Sequence edits in a minibinder against a Bacteroidota 3-hydroxyacyl-[acyl-carrier-protein] dehydratase

Target sequence: MLIPHFYSVKEFNFTDNQLKSIIELNPEHDVFKGHFPNNPVTPGVCMLQILKELTEQATNTNLFIKECSNVKFMALINPEVNPILEITIDINPLEENFKIKASASFNETVALKVNALLTQQL

Starting minibinder sequence: DERLREFEKENKPYYELALELIKRMTGKKELSEEERRAVLELIFSAYLLQEQGGKKAAEVSFSFAQ

In silico complex, binder last:
């Protein structure tokens, strides 16, 4: 875990090349003090890190982001209000890489969508 | 641009954190000026969404040469 104590995994179900997971963000994490004072918003780069780490766990591999072709922010994720996120990642092997299509939601609100290409090789 | 430059100045520690996270996520030791700008635009898009009260989606694309 690159950012210690940033989140915890509550549910993890990987079947048919689709991960469905529930995570809980730590609203007390120091990252939120700087982003932004008195208005905590989960940084998009931190969400990318979470999606990568969940994909690594699902595939049992170490991965690096080769390309992030579409990162769409549709709602802010306030960890004090909505710390529980539902994560869906479609993980498709592509030669030596993994092509992912991911979303993060709280309640019925989709907050983030990401398309990325992850590689085992640098 | 003036807003992006002001954002960078006022949020330099956050920008440096984002750059470090991206370097580690991509396995790159250094980022090009274009890649660094893409990271800045990524973190700025979330700030703009916050400023608008979450009313308009923001979208960013980027790639890293390997």
């Amino acid at each position: 875990m690159l950012i210690p104590h940033f989140y915890s995994v509550k549910e993890f179900n990987f079947t048919d090349n689709q991960l469905k997971s529930i995570i809980e963000l730590n609203p007390e994490h120091d990252v939120f003090k700087g982003h932004f004072p008195n208005n905590p918003v989960t940084p998009g780069v931190c969400m990318l890190q979470i999606l990568k780490e969940l994909t690594e766990q699902a595939t049992n591999t170490n991965l690096f982001i080769k390309e992030c072709s579409n990162v769409k922010f549709m709602a802010l994720i306030n960890p004090e209000v909505n710390p529980i996120l539902e994560i869906t990642i479609d993980i498709n092997p592509l030669e030596e890489n993994f092509k992912i299509k991911a979303s993060a939601s709280f309640n019925e609100t989709v907050a983030l969508k990401v398309n990325a290409l992850l590689t085992q090789q640098l | 641009d003036e807003r992006l430059r002001e954002f960078e100045k006022e949020n330099k520690p956050y920008y440096e954190l984002a750059l470090e996270l991206i370097k580690r996520m991509t396995g790159k030791k250094e980022l090009s000026e274009e890649e660094r700008r893409a990271v800045l635009e990524l973190i700025f898009s979330a700030y703009l969404l916050q400023e608008q009260g979450g009313k308009k989606a923001a979208e960013v694309s980027f790639s890293f040469a390997q």

The site on the dehydratase comprised an exposed strand running from F64 to F73, a helix bearing V45, L48, Q49 and K52, and loops carrying L2, I3, H35, F36, P43 and M74 to L76. In the starting design, the binder's first helix lay across the target's helix, its second helix reached toward the target's F36, F73 and L76, and its strand paired with the target's strand through backbone hydrogen bonds. All structures and changes in binding described here are computational predictions rather than experimental observations. Each round was compared with the parent sequence, meaning the best design up to that point.

1. The edits Y14L, Y47F, V60T and F62H were together disfavored by the calculation. In the binder's first helix, L14 still touched the target's H35 but lacked the tyrosine's hydrogen bond to it and its contact with P43. In the second helix, F47 met the target's F36 as before. On the strand, T60 and H62 lost their backbone hydrogen bonds to the target's V71 and C68. These more polar side chains may have unsettled the strand pairing, although no edit was isolated. The parent sequence was retained.

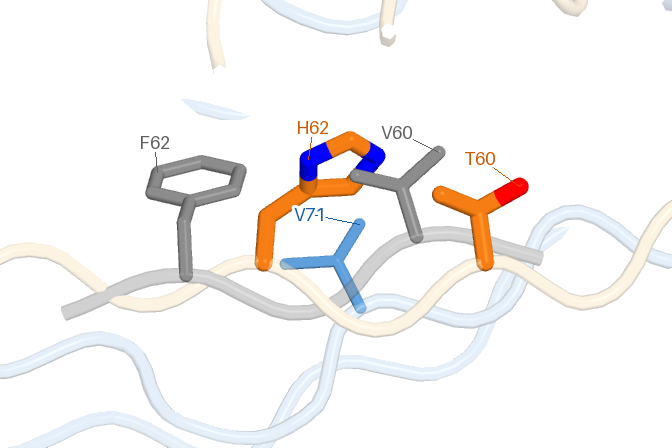
The binder's F62H and V60T near the target's V71, with the old binder laid onto the new pose; old side chains are gray, new ones orange and target residues blue. Only one of the repeated predictions is pictured each time, with dashes for its possible hydrogen bonds; the text follows the consensus of the predictions, so the two can differ.

2. L21I, M25Q, I43P and Q50M were predicted to be strongly deleterious as a set, and were discarded. The binder's M25 had lain among the target's V45, L48, Q49, K52 and I65. Glutamine formed hydrogen bonds to Q49 and the V45 backbone but no longer packed against L48 or K52, while I21 left the target's L2 and I3 for V45. In the second helix, M50 reached more of the target's loops, and P43 introduced a residue that cannot donate a helical hydrogen bond. Lost nonpolar packing and a distorted helix were both plausible causes.

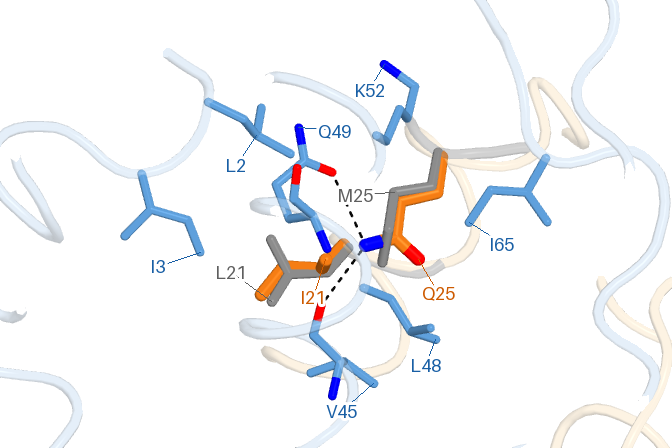
The binder's M25Q and L21I with the target's L2, I3, V45, L48, Q49, K52 and I65.

3. For A46L with E59S, the predicted effect was positive, and the pair entered the parent sequence. Alanine in the binder's second helix had only grazed the target's L76, whereas leucine reached V41, P43 and F73. On the strand, S59 gave up the glutamate's close contact with the target's N70. Filling a nonpolar gap with leucine was the likelier source of the gain, though the edits were not tested apart.

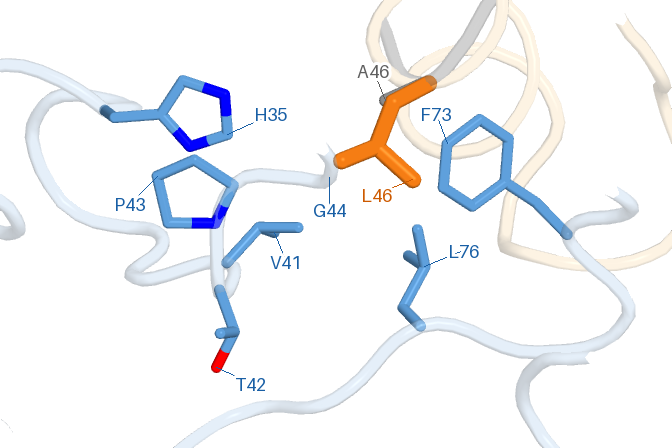
The binder's A46L among the target's H35, V41, T42, P43, G44, F73 and L76.

4. The calculation favored the combination of Y14F, L17R, T26V and A58V, and all were carried forward. In this parent sequence Y14 touched the target's H35 without a hydrogen bond, and phenylalanine contacted both H35 and P43. R17 came loosely near the target's D30 and V31, V26 kept the contact with its I65, and V58 kept the backbone bond to its F73. Removing the hydroxyls at 14 and 26 may have suited their largely nonpolar partners, but the credit could not be divided.

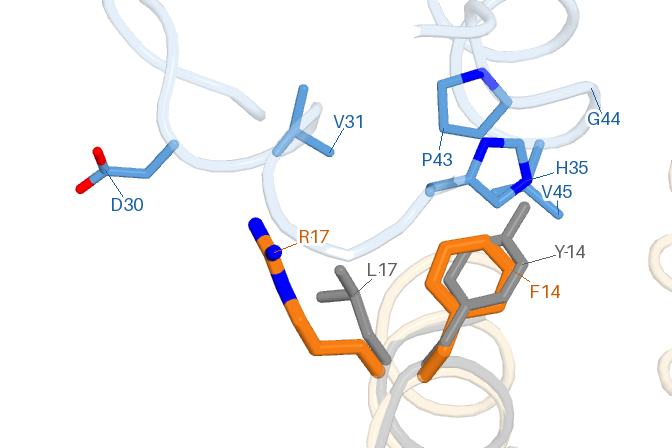
The binder's Y14F and L17R with the target's D30, V31, H35, P43, G44 and V45.

5. The single edit I22Q had a large negative predicted effect and was not kept. Isoleucine in the binder's first helix had rested on the target's V45, which glutamine scarcely reached. The binder's A18 also left V45, and its F14 moved from the target's H35 and P43 to G34 and P37. An amide has no hydrogen-bonding partner in a valine side chain, and the loss of nonpolar contact here appeared to shift the helix.

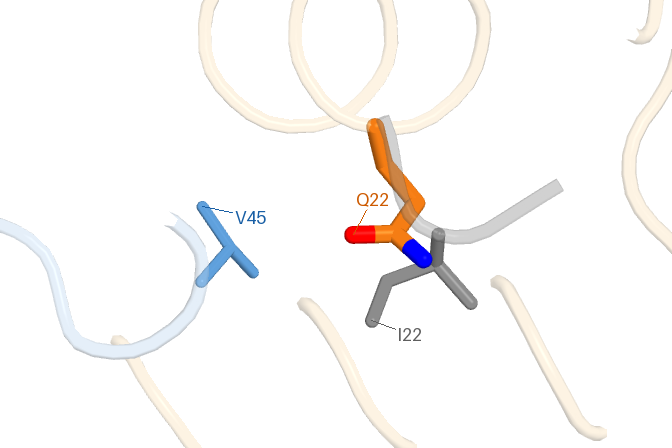
The binder's I22Q beside the target's V45.

6. V58E and F62Y, both on the binder's strand, were jointly predicted to be deleterious, so the parent sequence stood. Both residues kept their backbone hydrogen bonds, and tyrosine met the target's C68 and V71 as phenylalanine had. Nearby, the binder's L49 lost the target's A75, and its A57 lost K72 and M74. Glutamate's weaker preference for strands, or a hydroxyl in nonpolar surroundings, might have been responsible.

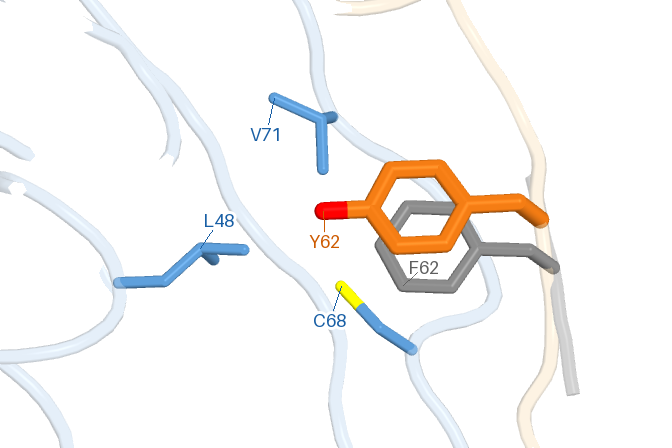
The binder's F62Y with the target's L48, C68 and V71.

7. G54E alone was predicted to be beneficial and was adopted. Glycine in the binder's loop had made only glancing contact with the target's M74. Glutamate lay against A75 and L76 and formed a hydrogen bond to the L76 backbone, while the binder's Q50 gained one to the target's N39. Despite lost contacts at the binder's L46 and S61, the result suggested that this loop rewarded a side chain with both a nonpolar stem and a polar tip.

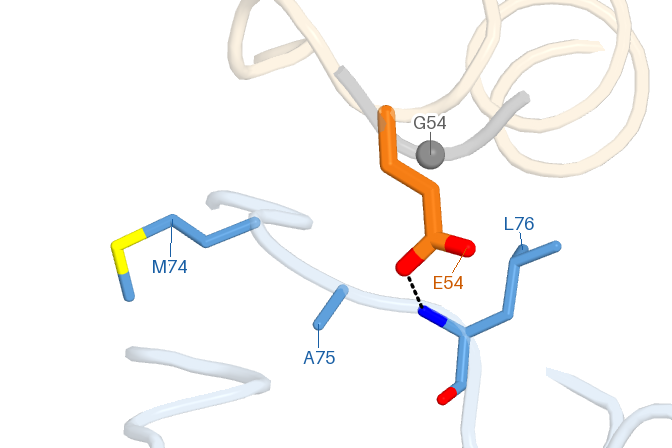
The binder's G54E beside the target's M74, A75 and L76.

8. With V26I, L49F, E54L and S63G, the predicted effect was strongly negative, and none was retained. I26 still met the target's I65, and F49 covered the same stretch as leucine had, from the target's F73 to L76. L54, however, had no stable contact, and the bond from the binder's Q50 to the target's N39 disappeared. G63 lost contact with the target's E67 and probably made the strand more flexible. Any of the edits could have contributed.

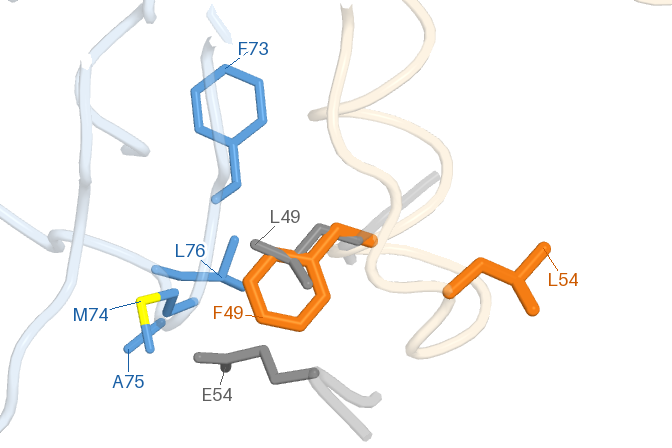
The binder's L49F and E54L with the target's F73, M74, A75 and L76.

9. S45N combined with E54L was strongly disfavored by the calculation and was set aside. The small serine in the binder's second helix had sat against the target's F73, but asparagine held no lasting contact. L54 did lie on the target's A75 and L76 this time, although it could not supply the glutamate's hydrogen bond. The binder's L49 also lost the target's M74 and A75, and its Q50 lost the bond to N39, suggesting that this end of the interface had loosened.

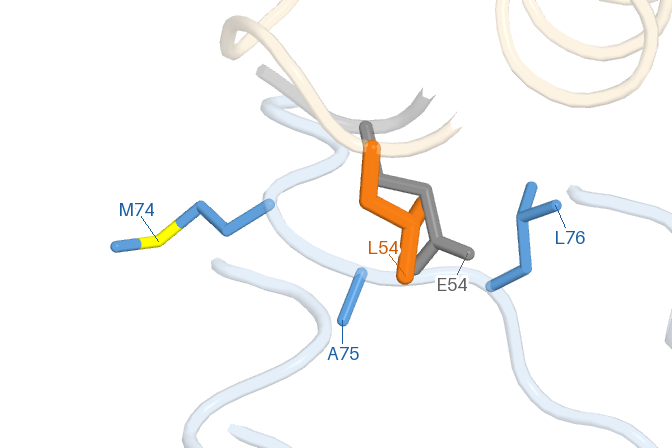
The binder's E54L beside the target's M74, A75 and L76.

10. The pair L42F and S45N was predicted to be highly deleterious, leaving the parent sequence in place. In the binder's second helix, F42 exchanged the leucine's contacts with the target's V45 and F73 for L48 and V71, and N45 again failed to engage F73. The binder's F14 and L46 both lost the target's P43. Larger residues may have disturbed the seating of the helix. S45N was shared with the previous round, which made it suspect, but it was never tested alone.

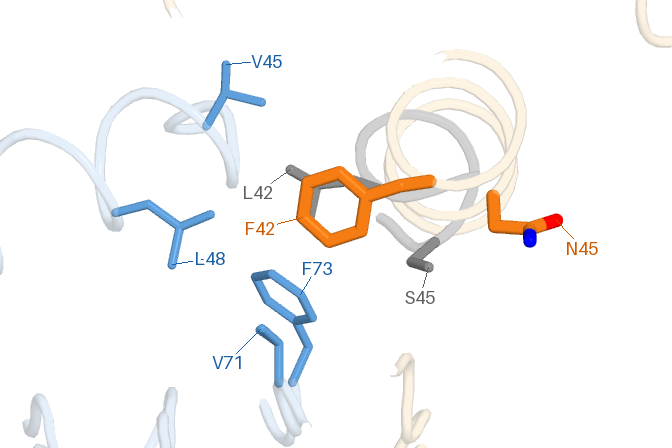
The binder's L42F and S45N with the target's V45, L48, V71 and F73.

11. E41Q was predicted to be neutral and was not carried forward. Neither residue at this position in the binder's second helix made sustained contact with the target, so removing the charge presumably mattered little to the interface.

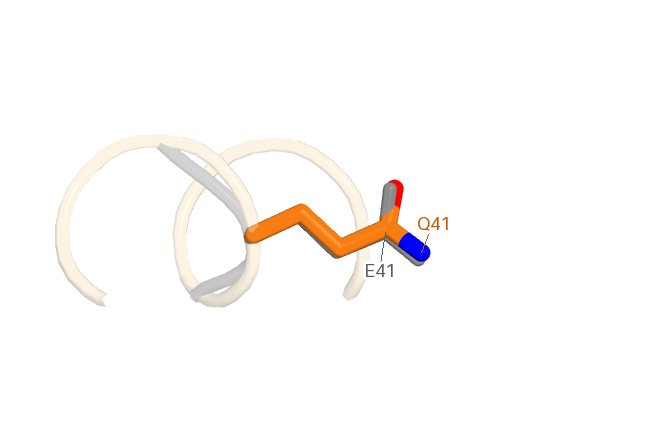
The binder's E41Q, with no target residue close enough to be drawn.

12. For R24T, the predicted effect was negligible, and arginine was kept. Threonine in the binder's first helix touched the target's L2 just as arginine had, suggesting that this contact required neither a long side chain nor a positive charge.

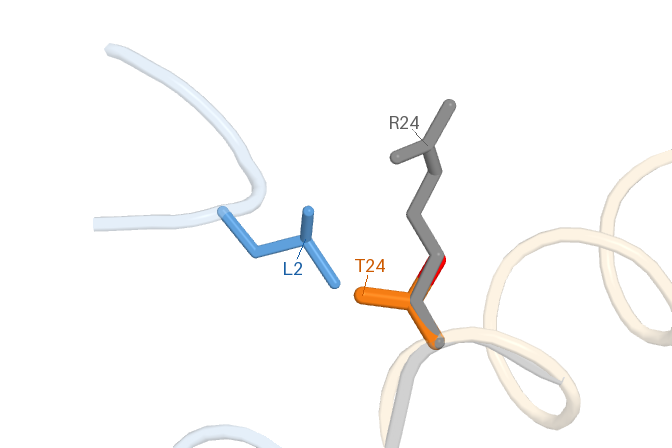
The binder's R24T beside the target's L2.

13. The calculation neither favored nor disfavored V58M, and the parent sequence was unchanged. Methionine preserved the backbone hydrogen bond to the target's F73, while contacts elsewhere were both gained and lost. This strand position appeared to act mainly through its main chain and to accept either nonpolar residue.

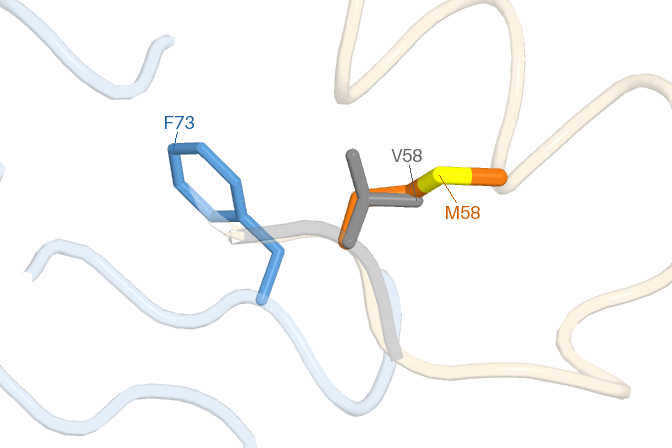
The binder's V58M beside the target's F73.

14. V26I with L49Y had a strongly negative predicted effect and was rejected. I26 only brushed the target's I65, on which valine had rested. Y49 formed hydrogen bonds to the backbone of the target's F73 and A75 but no longer packed on M74 or A75. The binder's A18 and L42 also lost the target's V45, and its F14 lost P43. As in round 8, positions 26 and 49 had been enlarged together, so crowding at either was possible.

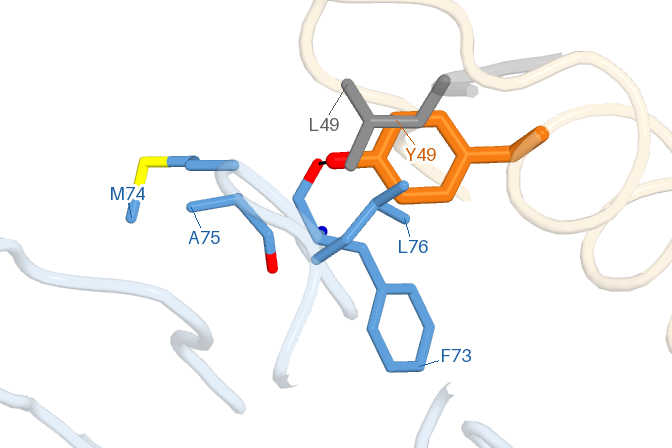
The binder's L49Y with the target's F73, M74, A75 and L76.

15. V26Y on its own was heavily disfavored by the calculation, and valine remained. Tyrosine contacted the target's F64 and I65 and formed a hydrogen bond to the I65 backbone. However, the binder's neighboring M25 lost the target's L48 and K52, and its A18 lost V45. The bulky ring seemed to displace the first helix at a cost that its own new contacts did not repay.

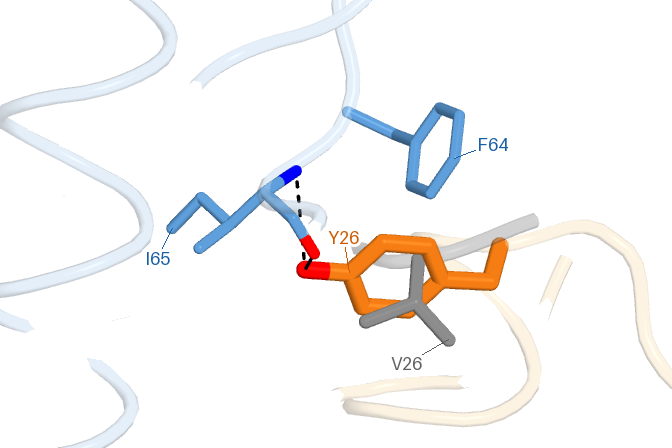
The binder's V26Y with the target's F64 and I65, with the old binder laid onto the new pose.

16. F62L and A65H together were favored by the calculation and were incorporated. On the binder's strand, leucine kept the backbone bond to the target's C68 but gave up the ring's packing against C68 and V71. Position 65, in the binder's terminal loop, had no persistent target contact before or after. The target's V45 gained the binder's L21 and lost its A18. These contacts did not explain the improvement.

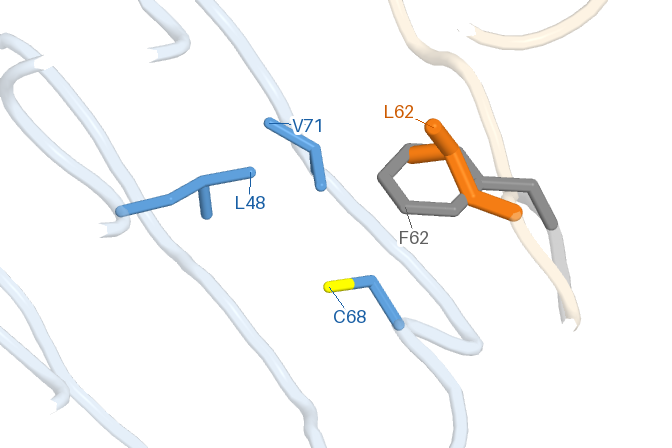
The binder's F62L with the target's L48, C68 and V71.

The best design overall was that of round 16, carrying Y14F, L17R, T26V, A46L, G54E, A58V, E59S, F62L and A65H. It was strongly favored over the starting design by the calculation, and its interface was predicted with confidence.

Final minibinder sequence: DERLREFEKENKPFYERALELIKRMVGKKELSEEERRAVLELIFSLYLLQEQGEKKAVSVSLSFHQ

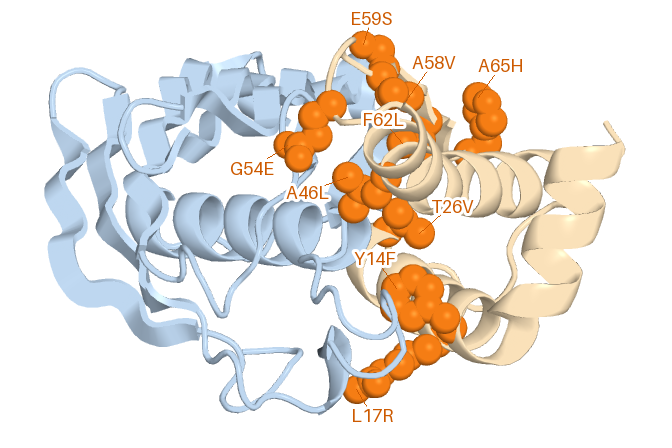
The whole final complex, with the target in pale blue, the binder in pale orange and the side chains that differ from the start as orange spheres.

Overall, the predictions favored a binder that combined strand pairing with closely fitted nonpolar side chains. Binder positions 58, 60, 62 and 64 supplied backbone bonds to the target's F73, V71, C68 and K66, and the favored designs had nonpolar residues at each. In the first helix, the clearest preferences were for a hydrophobic residue at 22, against the target's V45, and a compact one at 26, against its I65. Evidence from combined edits also pointed to phenylalanine at 14, methionine at 25, leucines at 42, 46 and 49, and a small residue at 45, beside the target's F73. In the loop, glutamate at 54 was favored, where it could both pack and bond to the target's L76 backbone. Positions 24 and 41 tolerated the polar replacements tried.

The predictions argued against glutamine at 22 and tyrosine at 26 and, less directly, against aromatic residues at 42 and 49, asparagine at 45, leucine at 54, proline within the second helix and more polar residues at 58, 60 and 62. New hydrogen bonds were not enough to make a design favored when established nonpolar packing was lost alongside them.